Side-Chain Changes in a Nanobody Directed at Holo-[acyl-carrier-protein] Synthase

Target, holo-[acyl-carrier-protein] synthase from unclassified Candidatus Omnitrophota (possibly a single domain): MKKNTSKKNPNQAIGIDIVEIKRLARVSKKWGRGFLDKVYTPRELSYANSKRFPYQHLAARFAAKEAIFKALGEVEDNFVGWKNVEILNDAYGKPLVVWHGTAEKVRKKRKLKDVVVSLSHTENYAVASAMLIF

Starting nanobody, numbered sequentially along the chain: QVQLVESGGGLVQPGGSLRLSCVASGFDLSSYSMNWFRQAPGKEREFVAGVRRDGDTLYYADSVKGRFTVSRDDAKNTVYLQMNSLKPEDTGVYYCKRDFSLNGPELWGQGTQVTVSS

In silico complex, binder last:
Amino acid sequence: MKKNTSKKNPNQAIGIDIVEIKRLARVSKKWGRGFLDKVYTPRELSYANSKRFPYQHLAARFAAKEAIFKALGEVEDNFVGWKNVEILNDAYGKPLVVWHGTAEKVRKKRKLKDVVVSLSHTENYAVASAMLIF
Amino acid sequence: QVQLVESGGGLVQPGGSLRLSCVASGFDLSSYSMNWFRQAPGKEREFVAGVRRDGDTLYYADSVKGRFTVSRDDAKNTVYLQMNSLKPEDTGVYYCKRDFSLNGPELWGQGTQVTVSS
Repeated sequence: MKKNTSKKNPNQAIGIDIVEIKRLARVSKKWGRGFLDKVYTPRELSYANSKRFPYQHLAARFAAKEAIFKALGEVEDNFVGWKNVEILNDAYGKPLVVWHGTAEKVRKKRKLKDVVVSLSHTENYAVASAMLIF
Repeated sequence: QVQLVESGGGLVQPGGSLRLSCVASGFDLSSYSMNWFRQAPGKEREFVAGVRRDGDTLYYADSVKGRFTVSRDDAKNTVYLQMNSLKPEDTGVYYCKRDFSLNGPELWGQGTQVTVSS
């Protein structure tokens, strides 16, 4: 993939997404474990289920993955894979992104230097933003 | 009930062209991003091309860029893959995939065989 044009391929890209927590909960219950297992890694599920309100954390991670996919834009992002963009936390609760499988191939091909993710939620909504630095 | 059905595959000589169709039944195509994958014998299924649900964002694997064109016609509930300048390495079973979303889980078609052989 040729992406090295200065003005039409900037050094930074931003994505944002908002998720209604109740809707994610409804989808999770309606479509069962198949939905959760396609979107989330075991570590992400374990983290969220350790919290008092698991769906807030699951919705935030869903939004984070979507924000990253949007920021990746016109590259081969539909084979990036939801589980291949894993959202974890460091010891202080800061979001960390771990790339796997085809997402790792995309990261290397795009020469992605860094990704910064910020998450927030209310009782009803989770929002995430992602900035990709190339 | 809810399904994707691919068609248009066949045997073609190198340099030839084929147009694949993927007809969606039981759901509204306009609510989903749609993709084409392929699987060569003895290999894993690989991404070929995709179109976001907005209809304007198209993306391609490097191996097919410039040769293949993906499109969607939401009024006909159909996704197309125009394949030009076909090479023997394009041989495989081509699958249409509906990406999962909060509207529903992912869905795969049954596949259509494409064989590029002299």

The site combined a helical surface with a neighbouring acidic loop. The binder's CDR3 lay against the helices, where the target presented Arg23, Lys38 and hydrophobic residues including Trp31, Phe35 and Phe62. The binder's CDR1, CDR2 and framework met the target around Glu76 to Phe79. All structures and binding outcomes described here were computed, not measured.

Candidate 1. R52W+Y59T+G104I was expected to be a weaker binder than the starting design, which remained the current lead. In CDR2, Arg52 had formed a salt bridge with target Asp77, a pairing tryptophan cannot make. Binder Tyr59 and Gly104 had only grazed the target. No reliable complex emerged, and the mutations could not be judged separately.

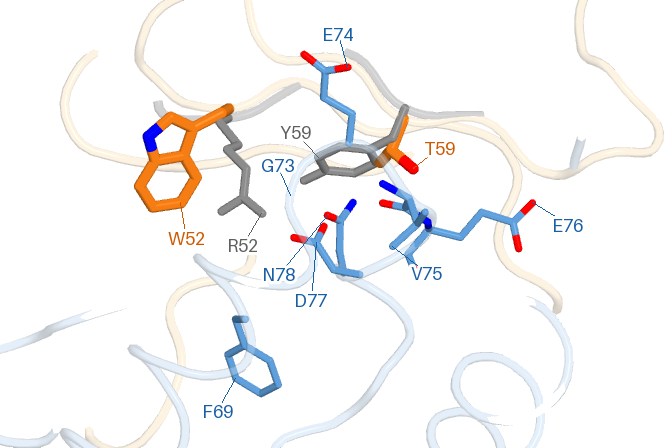
R52W and Y59T near target Gly73 to Asn78, overlaid on the earlier pose, with old side chains gray, new ones orange and target residues blue. Dashes in these pictures mark polar contacts in a single prediction; the text counts only contacts that most of the models share.

Candidate 2. P105M gave an expected gain in binding strength and became the current lead. In CDR3, Pro105 had rested against target Trp31, whereas methionine reached both Trp31 and Phe35. Its flexible, nonpolar chain probably suited these aromatic rings. An unfavourable approach between binder Asp62 and target Glu76 also disappeared.

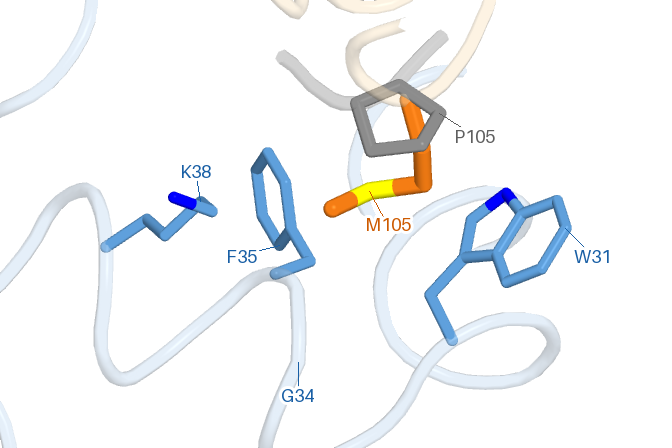
P105M beside target Trp31, Phe35 and Lys38.

Candidate 3. With Y59L, expected binding was essentially unchanged, and the current lead was kept. The CDR2 tyrosine had skimmed the target loop, while leucine settled against target Val75. That hydrophobic gain may have been offset elsewhere, since binder Arg52 lost its salt bridge, by now with target Glu66, and binder Leu102 lost contact with target Leu24.

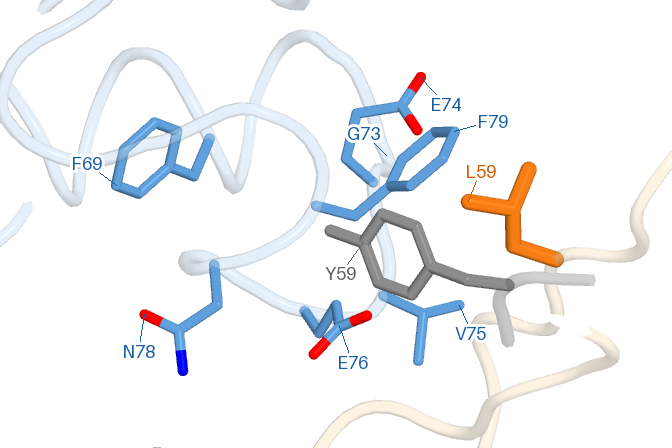
Y59L beside target Phe69, Val75 and neighbouring residues.

Candidate 4. N103I was expected to bind more weakly than the current lead and was dropped. The CDR3 asparagine had hydrogen-bonded to target Arg23, against which isoleucine could only pack. The binder also shifted, gaining contacts at target Asp77 and Phe79 while its Leu102 left target Phe35. Isoleucine's branched shape may have disturbed the seating of CDR3.

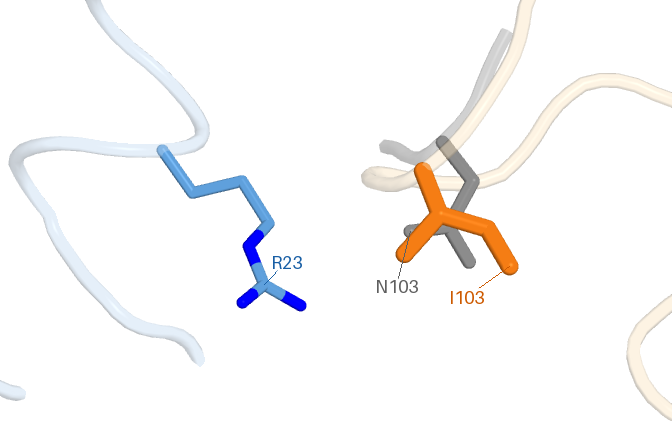
N103I beside target Arg23.

Candidate 5. A much weaker binder was expected from R53Y+D56H+E106Y, which was set aside. Arg53 and Asp56 in CDR2 had made no consistent target contact, but Glu106 in CDR3 had paired with target Lys38. Three charged side chains were replaced by aromatic ones, and no dependable pose remained to show which change mattered.

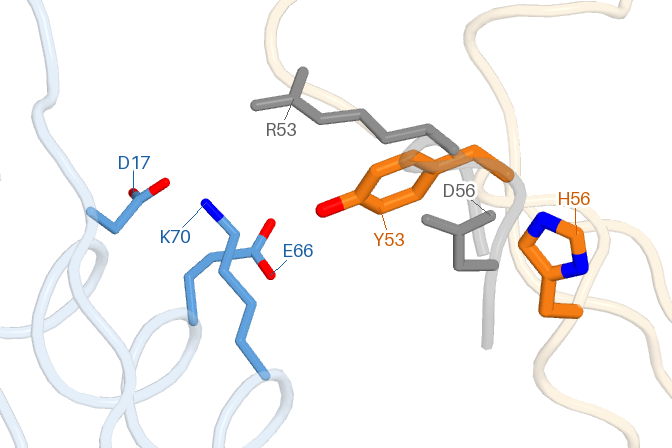
R53Y and D56H with target Asp17, Glu66 and Lys70.

Candidate 6. F100Y lowered the expected binding strength and was not retained. Phe100 in CDR3 had nestled among target Phe35, Lys38, Val39 and Trp82, and tyrosine lost the last two. The binder moved, its Arg53 finding salt bridges while its Leu102 separated from target Phe35. The added hydroxyl was probably hard to accommodate in this largely nonpolar pocket.

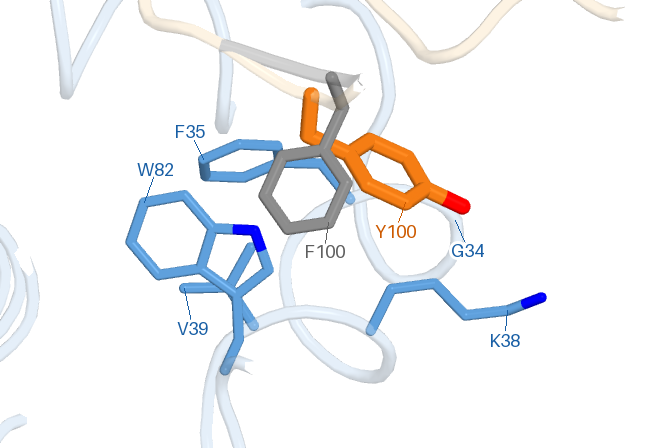
F100Y with target Phe35, Lys38, Val39 and Trp82.

Candidate 7. R52H+L58Y+F100Y was expected to be far weaker than the current lead and was discarded. Binder Arg52 had paired with target Glu66 and leaned on Phe69, while binder Leu58 had only brushed target Glu74. No credible pose was obtained. F100Y had already been unfavourable alone, and the shorter, mostly neutral histidine may have compounded it.

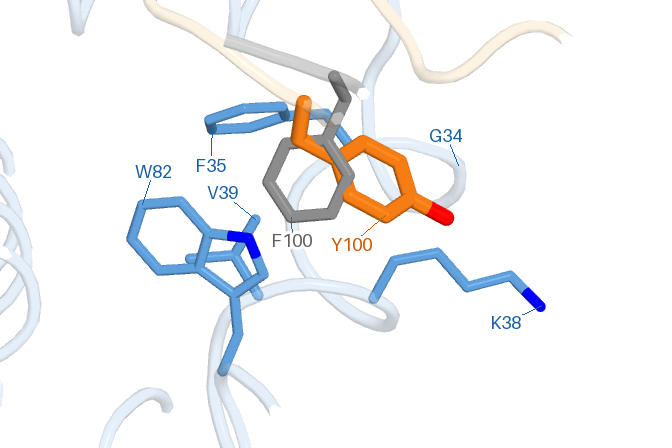
The F100Y mutation of this candidate near target Phe35, Val39 and Trp82.

Candidate 8. For R52Y alone, the expectation was weaker binding, so the current lead stood. Tyrosine could in principle pack against target Phe69, as arginine had, but offered no positive charge to target Glu66. The complex could no longer be placed with confidence, suggesting that bulk was no substitute for charge.

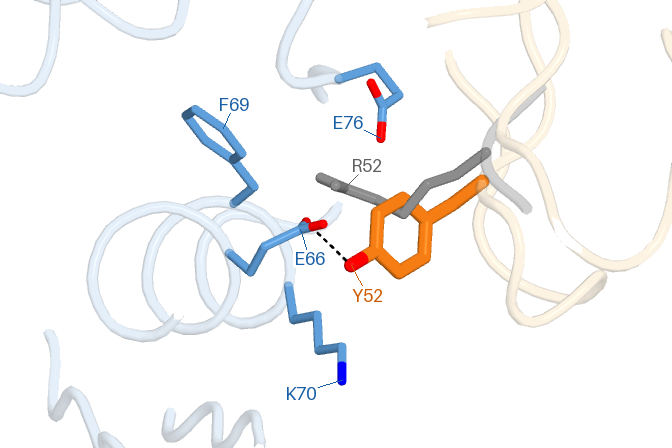
R52Y with target Glu66, Phe69, Lys70 and Glu76.

Candidate 9. R52S was expected to be a weaker binder and was not carried forward. Serine lacked both the charge that had engaged target Glu66 and the length that had reached Phe69, and the pose was again uncertain. With large and small replacements faring alike, arginine's long, cationic side chain appeared to be what mattered.

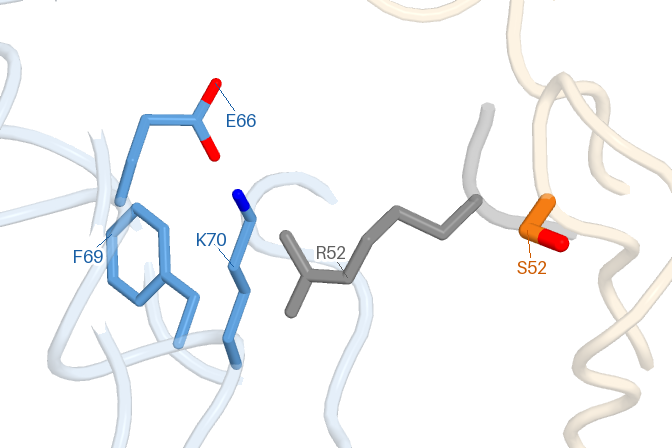
R52S with target Glu66, Phe69 and Lys70.

Candidate 10. D99V+N103Y+M105P was expected to bind about as well as the current lead, which stayed in place. Within CDR3, Val99 lightly touched target Glu76, where aspartate had made no stable contact. Tyr103 exchanged the hydrogen bond to target Arg23 for packing, and Pro105 kept target Trp31 but gave up Phe35. The pose shifted, and gains and losses may have cancelled.

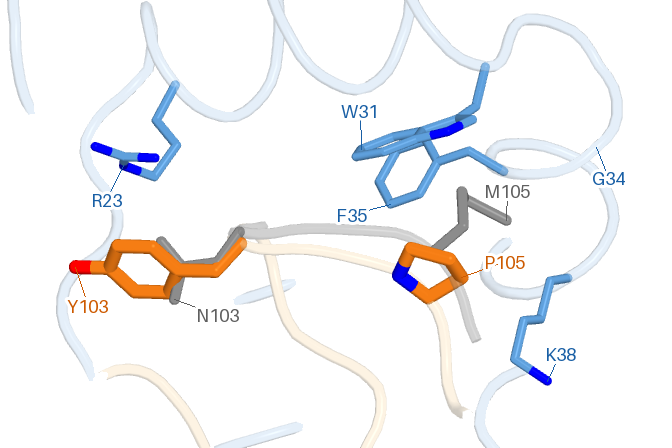
M105P and N103Y near target Arg23, Trp31 and Phe35.

Candidate 11. Y59K+D99V+N103Y was expected to be a stronger binder and took over as the current lead. Where binder Tyr59 had sat loosely, lysine formed a salt bridge with target Glu74 and packed against Phe79. Binder Val99 grazed target Glu76 and Asp77, binder Tyr103 lay against target Arg23, and binder Arg52 gained a hydrogen bond to the target's Glu74 backbone. Adding positive charge and removing negative charge plausibly suited the acidic loop, although no mutation was isolated: candidate 10 had also differed at position 105.

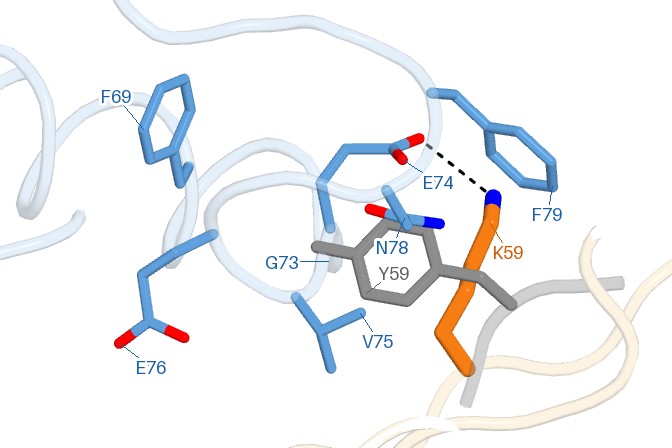
Y59K beside target Glu74, Phe79 and neighbouring residues.

Candidate 12. Expected binding fell sharply with R52G+F100H+M105H, and the current lead was unchanged. Glycine removed the binder arginine that by then bridged target Glu66 and Glu76. The histidines put polar rings where binder Phe100 had filled its hydrophobic pocket and Met105 had met target Trp31. No trustworthy pose resulted, and any of these changes could have contributed.

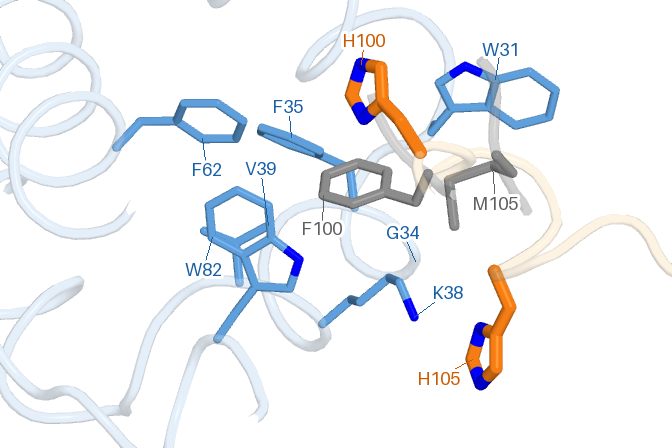
F100H and M105H overlaid on the earlier pose, near target Trp31, Phe35, Phe62 and Trp82.

Candidate 13. L102G was expected to be a far weaker binder and was rejected. This CDR3 leucine had packed among target Val19, Arg23, Leu24, Val27, Phe35 and Phe62. Glycine retained only glancing contacts, and nearby binder Phe100 lost target Phe62. The leucine therefore seemed to be a hydrophobic anchor that also supported its neighbour.

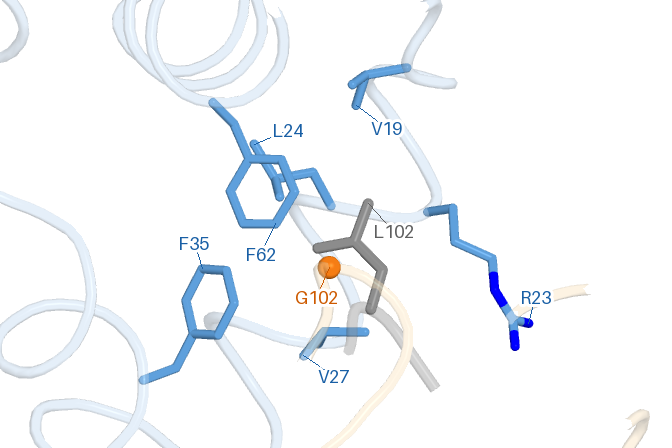
L102G among target Val19, Arg23, Leu24, Val27, Phe35 and Phe62.

Candidate 14. Y32F was expected to be a much stronger binder and became the current lead. Neither ring at this CDR1 position made steady contact with the target, so direct contacts did not explain the result. Removing the hydroxyl may have acted indirectly: binder Asn35 gained packing and a hydrogen bond to the backbone at target Val75, binder Arg53 paired with target Asp17, and binder Arg52 lost a like-charge clash with target Lys70.

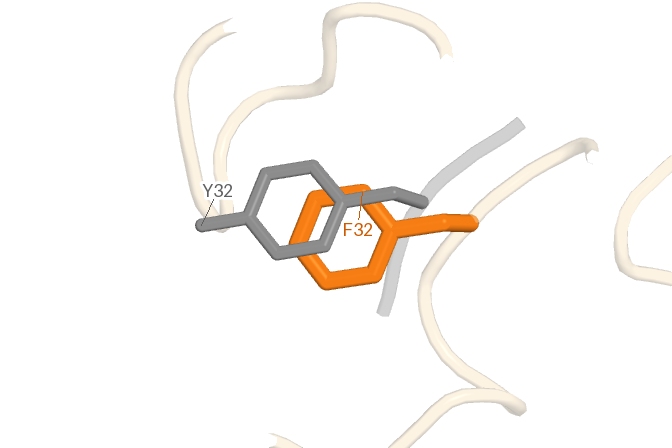
Y32F, with no target residue near enough to be drawn.

Candidate 15. L58T brought a large expected loss of binding and was not kept. The CDR2 leucine had touched target Val75 only lightly, and threonine made no consistent contact. Binder Asn35 and Phe47 also lost their hold on that valine, although binder Glu106 regained its salt bridge with target Lys38. Leucine may have helped to organise the surface facing the loop.

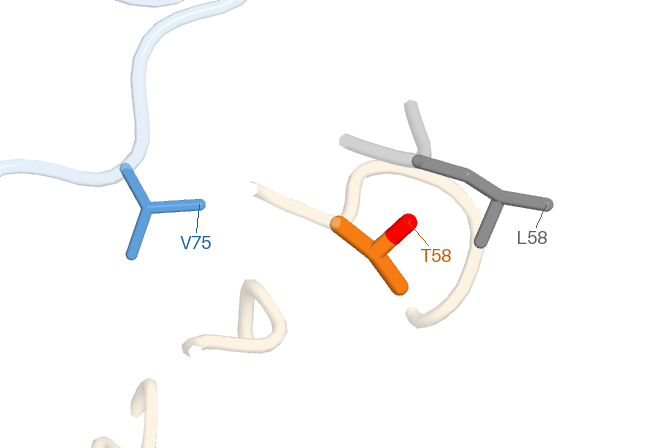
L58T near target Val75.

Candidate 16. N35S+M105P+E106D was expected to bind more strongly and replaced the current lead. In CDR1, Ser35 hydrogen-bonded to target Glu76, whereas asparagine had engaged Val75. Binder Phe47 and Lys97 also gained packing against Glu76. Binder Pro105 kept the contact with target Trp31, while the shorter Asp106 gave up a hydrogen bond to target Asn78. A better fit around Glu76 may have been responsible, but the mutations were not separated.

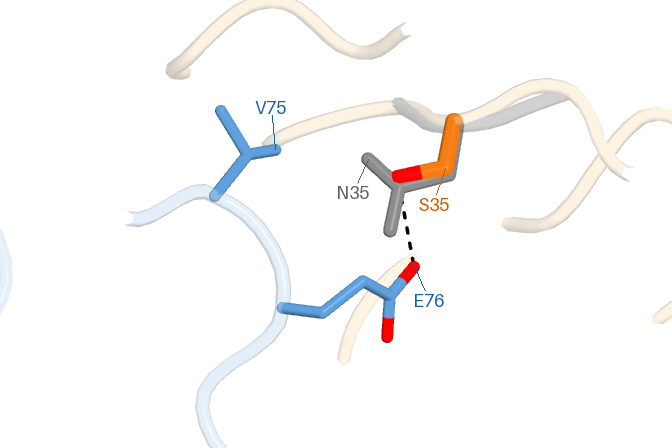
N35S beside target Val75 and Glu76.

The best design overall was candidate 16, which carried Y32F+N35S+Y59K+D99V+N103Y+E106D relative to the start. Its modelled interface was confident, and it was expected to be a far stronger binder than the starting nanobody.

Final sequence: QVQLVESGGGLVQPGGSLRLSCVASGFDLSSFSMSWFRQAPGKEREFVAGVRRDGDTLKYADSVKGRFTVSRDDAKNTVYLQMNSLKPEDTGVYYCKRVFSLYGPDLWGQGTQVTVSS

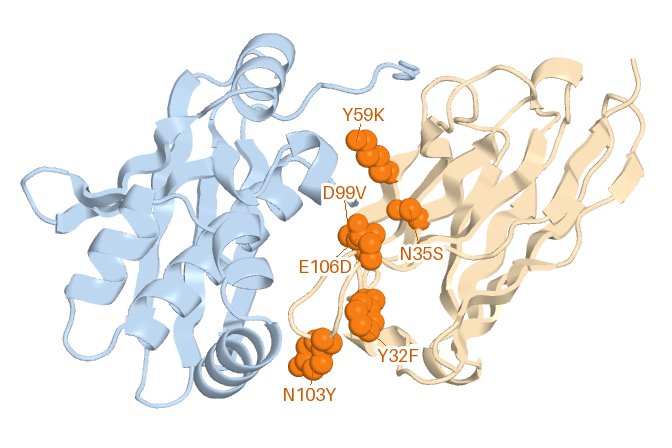
The final complex, with the target pale blue, the binder pale orange and side chains that differ from the start as orange spheres.

On the target's helical surface, the predictions favoured hydrophobic anchors from CDR3: Phe100 in the pocket lined by target Phe35, Val39, Phe62 and Trp82, and Leu102 against target Leu24, Phe35 and Phe62. Either proline or methionine at binder position 105 covered target Trp31, and tyrosine at 103 was accommodated against target Arg23.

Around the acidic loop, the predictions favoured long, positive side chains. Binder Arg52, Lys59 and Lys97 paired with target Glu66, Glu74 and Glu76, respectively, complemented by binder Asp54 opposite target Lys70. The binder's small, polar Ser35 and framework Phe37 and Phe47 surrounded target Glu76. Phe32 and Leu58 of the binder were also preferred despite little or no direct contact.

The changes to avoid in the binder, according to the predictions, were replacing Arg52, adding a hydroxyl to Phe100, stripping the side chain from Leu102, and placing isoleucine at 103 or threonine at 58.